A nanobody against a Bacillaceae NIPSNAP family protein

A glycine, the residue with no side chain, sits in a helix of our target and leaves an open spot among bulky neighbors. The target is a NIPSNAP family protein from Bacillaceae, possibly a single domain of it, and our binder is a nanobody. Every effect we discuss is a computer's estimate from a predicted structure, and none has been confirmed by experiment.

The target sequence is MIYELREYVASEDKVEALHKRFKDSTLPIFEKHHIVVKGFWTDHQNPGKLVYLCQFNSIEEQKAAWRSFGSDPEWIKIKQVSEANGSLVTSMTSTLLDPVDYTPQP

The starting nanobody is QVKLEESGGGLVQAGGSLRLSCAASGRTSRIKDVGWFRQTPGKERELVAAISWKRPWTHYADSVKGRFTISRDNAKSTVYLQMNSLKPEDTAVYYCAAIRFDDQFDYWGPGTQVTVSS

In silico complex, binder last:
Amino acid sequence: MIYELREYVASEDKVEALHKRFKDSTLPIFEKHHIVVKGFWTDHQNPGKLVYLCQFNSIEEQKAAWRSFGSDPEWIKIKQVSEANGSLVTSMTSTLLDPVDYTPQP
Amino acid sequence: QVKLEESGGGLVQAGGSLRLSCAASGRTSRIKDVGWFRQTPGKERELVAAISWKRPWTHYADSVKGRFTISRDNAKSTVYLQMNSLKPEDTAVYYCAAIRFDDQFDYWGPGTQVTVSS
């Protein structure tokens, strides 16, 4: 079991559009590609930064899932349409995380 | 900010070969990966092959494994697709596409036609 923390910085004036795309399109398509999201947040002091945590069975499955998602024709079309007037994201960071045994259970 | 332009398409007989080129210009230092897609009329684009700019990593669709080879020349900011043993079903418009920093294709070329005659 491995986790991935992704942090997206939205383009200027694109924060609402980025969140809408995630809600309406990105999350449903993540399910098709086995990208399990454990949570979404914004940075309290930088609300243009969207943070989310993914879960995968392995590093190999993490790589395969993102390739499958990125080459999905449905996603490609949605990305092109939503970004016709410029990218919604200016930068992204990814951190791969190993779980520890003391995490409180919900 | 990144411009992609394909070349090398054309008409070829079945069993023949073509080499496609994808020249990148602009802010090419931001390119992470490059892929080749193809599309026939009325169908969705499909990923044919992909290569990383920085790592020795490639990917091929099952339909082209053993026949197509993707390669790169970073000094020329160019990616190549060598297509051997071409079949009529390889007929399509071929598009070059690039990933900026996530696993999503941000930049697309206008495409080049490949026609394989029987």

Numbering runs sequentially along each chain, without an antibody scheme. Our glycine is the target's Gly70. The nanobody's CDR3 loop reaches this helical surface and the nearby strands, with CDR2 and the framework alongside. We compare each mutant with the parent, meaning the best design so far.

We begin with F101Y. The binder's Phe101, in CDR3, lies against target residues Val89, Thr90, Ser91 and Met92. The predicted effect on binding is strongly detrimental. The mutant cannot be placed reliably on the target, perhaps because this patch has no room or partner for an added hydroxyl.

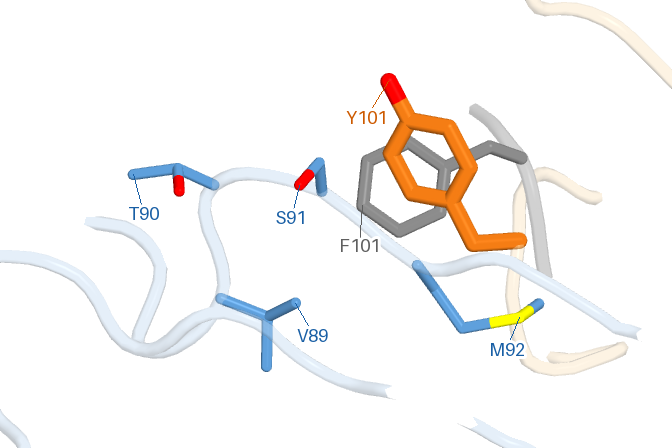
F101Y beside target Val89, Thr90, Ser91 and Met92, with the old side chain gray, the new one orange and the target's residues blue. In every panel, a dashed line is a polar contact in that particular model; the text goes by what most predictions agree on, which may be fewer bonds.

D103F replaces a CDR3 aspartate that forms a salt bridge with the target's Arg6 and touches Trp66. Predicted affinity is far lower than the parent's. The phenylalanine meets target Trp66 and Arg67, but the bridge is gone, as are the binder's Glu44 salt bridge to Lys77 and Gln104 hydrogen bond to Trp75. Greasy contact seems a poor substitute for the charge pair.

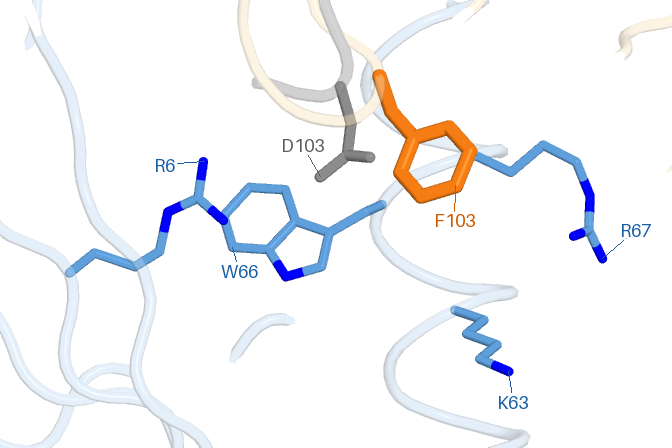
D103F with target Arg6, Lys63, Trp66 and Arg67.

H59Y takes us to CDR2, where His59 rests against the target's Arg67. In the model, this mutation appears to leave the binder better at binding, and the mutant becomes the parent. Tyr59 touches the same arginine, and its larger ring may offer a better face for the flat, positively charged guanidinium group.

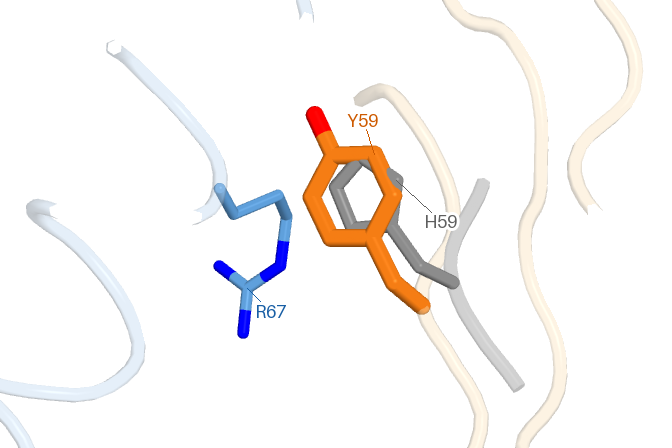
H59Y with target Arg67.

F105V changes the CDR3 ring that lies over the target's Gly70. With valine here, the binder is expected to bind much less avidly. No dependable arrangement of the complex emerges. A glycine lets a flat ring approach the helix backbone closely, and a short, branched side chain probably cannot cover that spot.

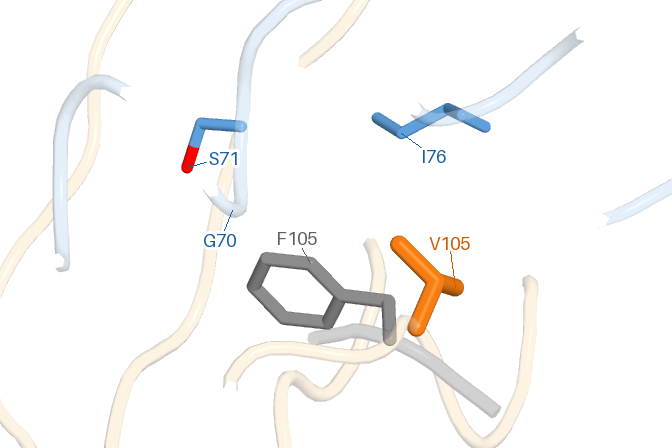
F105V with target Gly70, Ser71 and Ile76.

D106W alters a CDR3 aspartate with mixed surroundings: it pairs with the target's Lys79 but sits near the like charge of Glu83. If tryptophan is introduced, binding is predicted to weaken greatly. The model finds no convincing way to dock it. Losing the salt bridge, adding bulk, or both may outweigh any relief from repulsion.

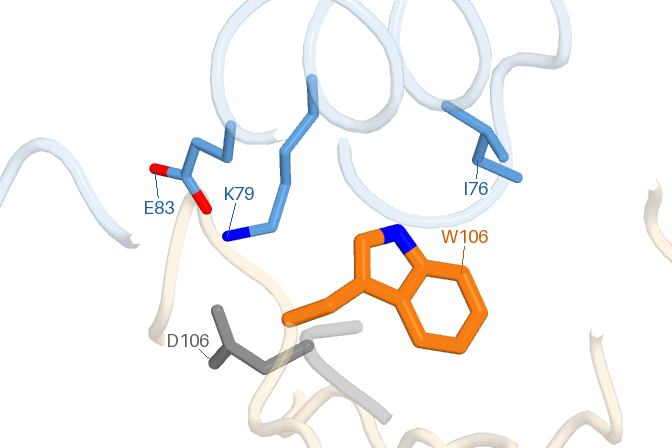
D106W with target Ile76, Lys79 and Glu83.

D103I returns to the binder's aspartate that bridges to target Arg6 and leans on Trp66. The computed effect is very unfavorable, and the binder's position becomes uncertain. Aromatic and aliphatic replacements have both fared badly, which suggests that the negative charge matters.

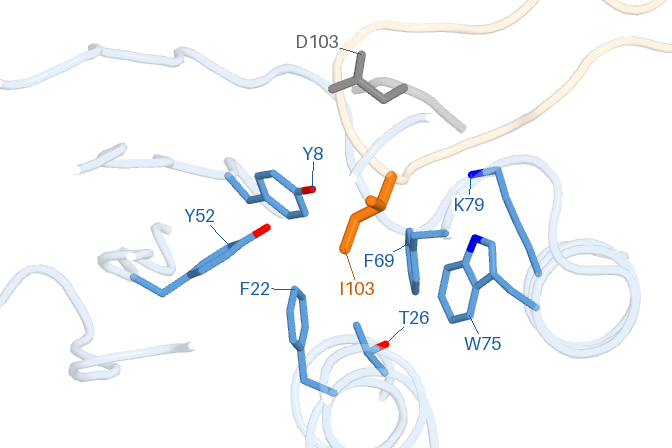
D103I laid onto the parent's pose, with target Tyr8, Phe22, Thr26, Tyr52, Phe69, Trp75 and Lys79.

Now we see F101Y on the parent carrying Tyr59, with Phe101 still lying along target Val89 to Met92. Predicted affinity comes out far lower. Again the complex is poorly defined, so the CDR2 mutation does not seem to make the hydroxyl any easier to accommodate.

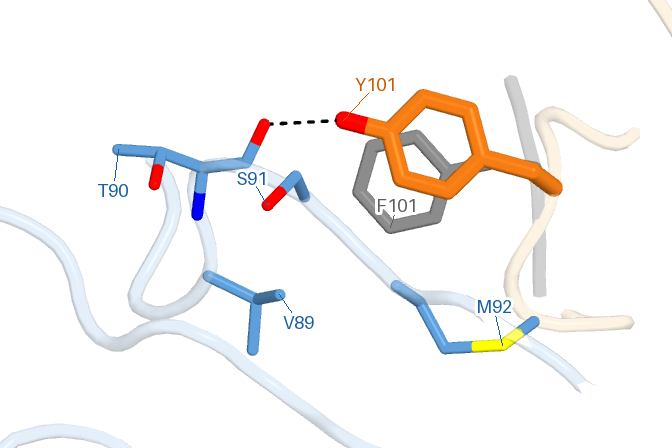
F101Y with target Val89, Thr90, Ser91 and Met92.

Q104V replaces a CDR3 glutamine that nestles against the target's Phe69, Trp75 and Lys79 and hydrogen-bonds to Trp75. The modelled binder appears much worse at binding. We get no trustworthy placement to inspect. Valine might look suited to aromatic neighbors, but it cannot make a side-chain hydrogen bond, and this niche may need one.

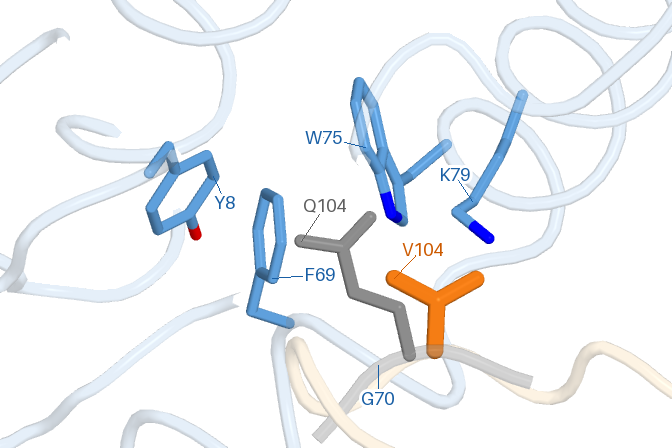
Q104V with target Tyr8, Phe69, Gly70, Trp75 and Lys79.

D102Y is also in CDR3. In the parent, Asp102 makes a backbone hydrogen bond to the target's Arg6 and contacts Met92. The prediction is that the mutant may well bind far less avidly. It has no settled position on the target. Tyrosine both adds bulk and removes a charge, and this mutant cannot separate the two.

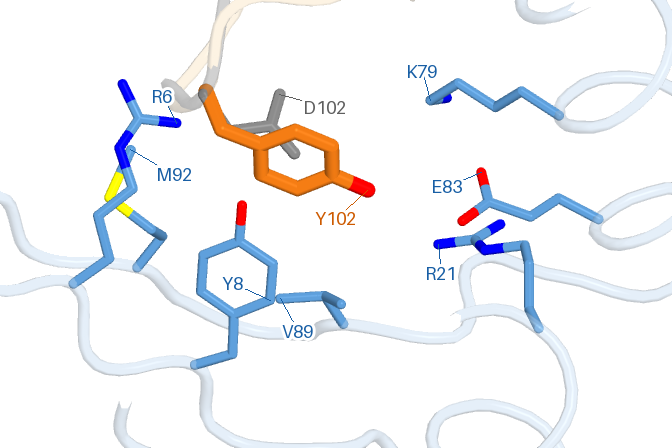
D102Y with target Arg6, Tyr8, Arg21, Lys79, Glu83, Val89 and Met92.

F105Y brings us back to the binder's phenylalanine over target Gly70. With this mutation, binding is predicted to improve, so we carry Tyr105 forward alongside Tyr59. The ring still covers the glycine, consistent with the idea that valine lacks the necessary flat face. No new partner appears for the hydroxyl, so the contacts do not explain the gain.

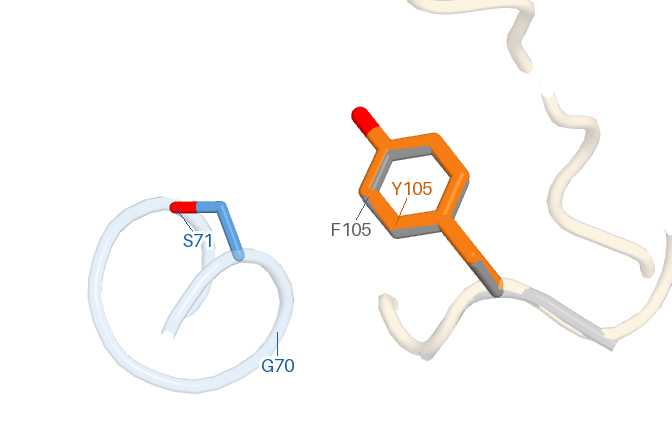
F105Y with target Gly70 and Ser71.

F101S shrinks the binder's side chain that spans target Val89 to Met92. The predicted effect is severely detrimental. Serine only grazes Met92, and a contact gained between the binder's Trp57 and target Arg67 does not compensate. Taken with tyrosine, this suggests a patch that wants a large, fully nonpolar side chain.

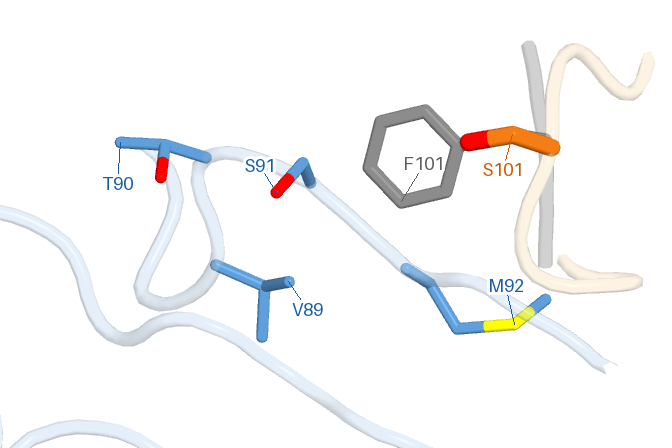
F101S with target Val89, Thr90, Ser91 and Met92.

Q104T shortens the binder's glutamine that sits among target Phe69, Trp75 and Lys79 and bonds to the tryptophan. Computed affinity is higher, and this mutant becomes the parent. Threonine keeps the same neighbors but now hydrogen-bonds to Lys79. It is nearly valine's shape, with a hydroxyl in place of a methyl, so that polar group is the likely difference between them. Why it surpasses glutamine is less clear.

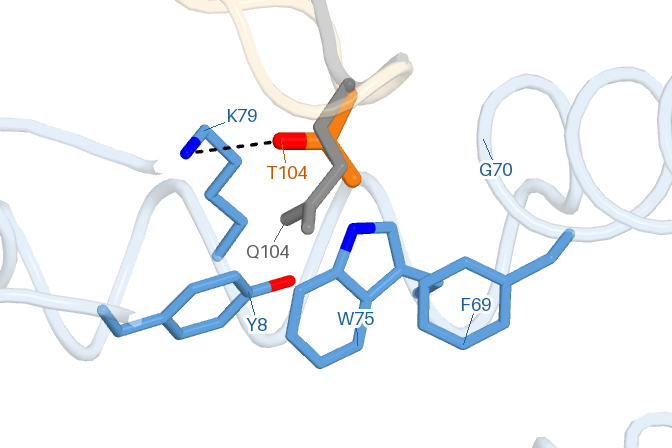
Q104T with target Tyr8, Phe69, Gly70, Trp75 and Lys79.

T104I changes that threonine, with its hydrogen bond to target Lys79 and its contacts with Phe69 and Trp75. In the model, isoleucine appears to leave the binder far worse at binding. The docking is unreliable, as with valine. The common thread seems to be that glutamine and threonine can hydrogen-bond here and the hydrocarbons cannot.

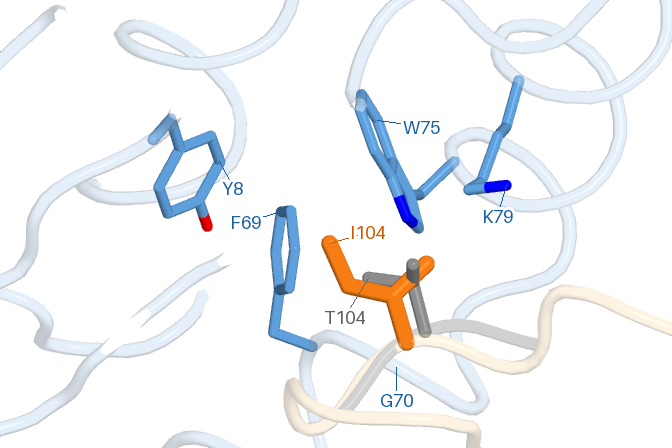
T104I with target Tyr8, Phe69, Gly70, Trp75 and Lys79.

Y59F removes the hydroxyl from the CDR2 tyrosine lying against target Arg67. The binder is expected to bind less avidly. Phenylalanine still touches the arginine, but the binder's Trp57 leaves target Lys63, and its Asp102 loses the backbone bond to Arg6 while gaining a salt bridge to Lys79. The hydroxyl may help seat the binder, though we see no hydrogen bond from it to the target.

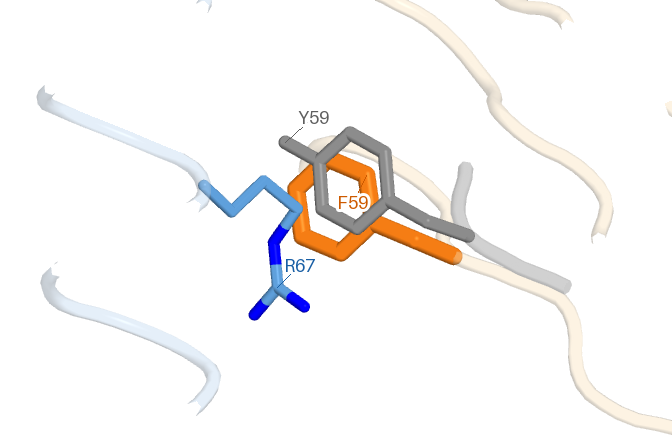
Y59F with target Arg67.

D102N swaps acid for amide at the binder residue that touches target Met92 and makes a backbone bond to Arg6. If it is introduced, binding is predicted to weaken sharply. Asparagine merely brushes Lys79 and Met92. The binder's Arg100 loses its hydrogen bonds to target Ser87 and Val89, and Phe37 leaves Ile76, although Thr104 gains a bond to Trp75 and Tyr105 reaches Ser71. Since asparagine is about aspartate's size and tyrosine is also uncharged, the charge probably helps position this loop.

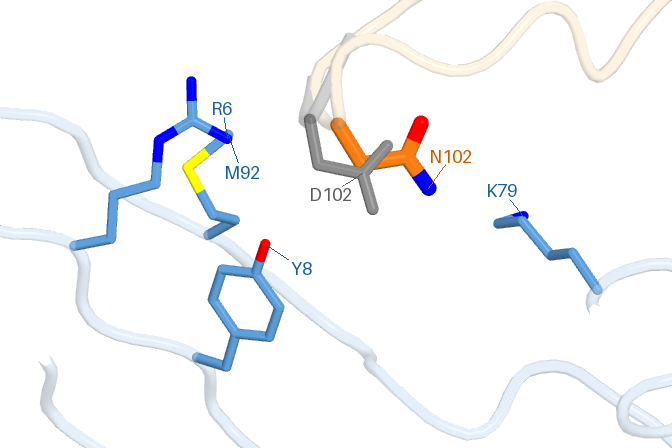
D102N with target Arg6, Tyr8, Lys79 and Met92.

Y59Q replaces the binder's ring against target Arg67 with a flexible polar chain. The modelled effect is unfavorable. Gln59 makes no lasting contact with the target. Arg67 gains the binder's Trp57 and a salt bridge with Asp33 but loses Leu47. Meanwhile Trp57 leaves target Lys63, Arg100 releases Ser87, and Tyr105 reaches Ser71. Polarity alone seems insufficient, and tyrosine's combination of ring and hydroxyl looks the best of those tried.

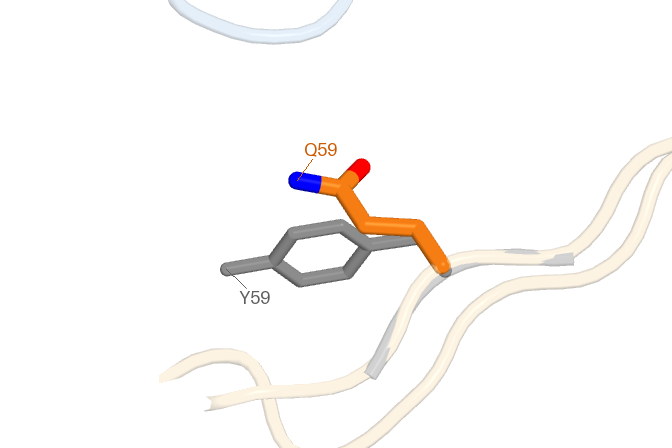
Y59Q with the parent laid onto the mutant's pose, where no target residue is close enough to be drawn.

The best design overall is therefore H59Y/Q104T/F105Y. It is predicted to bind far better than the starting nanobody, and its interface is modelled with confidence.

Its sequence is QVKLEESGGGLVQAGGSLRLSCAASGRTSRIKDVGWFRQTPGKERELVAAISWKRPWTYYADSVKGRFTISRDNAKSTVYLQMNSLKPEDTAVYYCAAIRFDDTYDYWGPGTQVTVSS

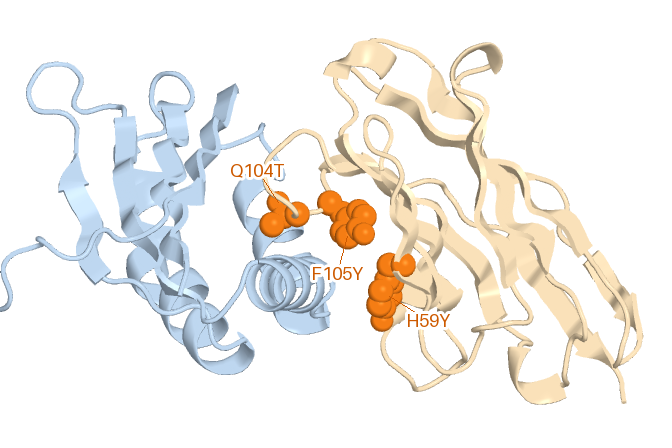
The whole final complex, with the target pale blue, the binder pale orange and the side chains that differ from the start as orange spheres.

So what does this target want? The predictions favor an interface carried by binder positions 101 to 106, with quite specific chemistry. They favor phenylalanine at 101 against target Val89 to Met92, and aspartates at 102 and 103 near Arg6. At 104 they favor a hydrogen-bonding side chain, preferably threonine, among Phe69, Trp75 and Lys79. At 105 they favor an aromatic ring over Gly70, preferably tyrosine, and at 106 the aspartate paired with Lys79, though only tryptophan was tried against it. In CDR2, they favor tyrosine at 59 against Arg67. The binder's Arg100, Trp57, Phe37, Glu44, Leu47 and Trp108 also contact the target, but their preferences are untested.

The predictions argue against neutralizing those aspartates, putting a pure hydrocarbon at 104, shrinking the rings at 59, 101 or 105, or dropping the hydroxyl at 59. They also warn against treating a hydroxyl as a universal improvement, since the same step from phenylalanine to tyrosine is favored at 105 and strongly disfavored at 101.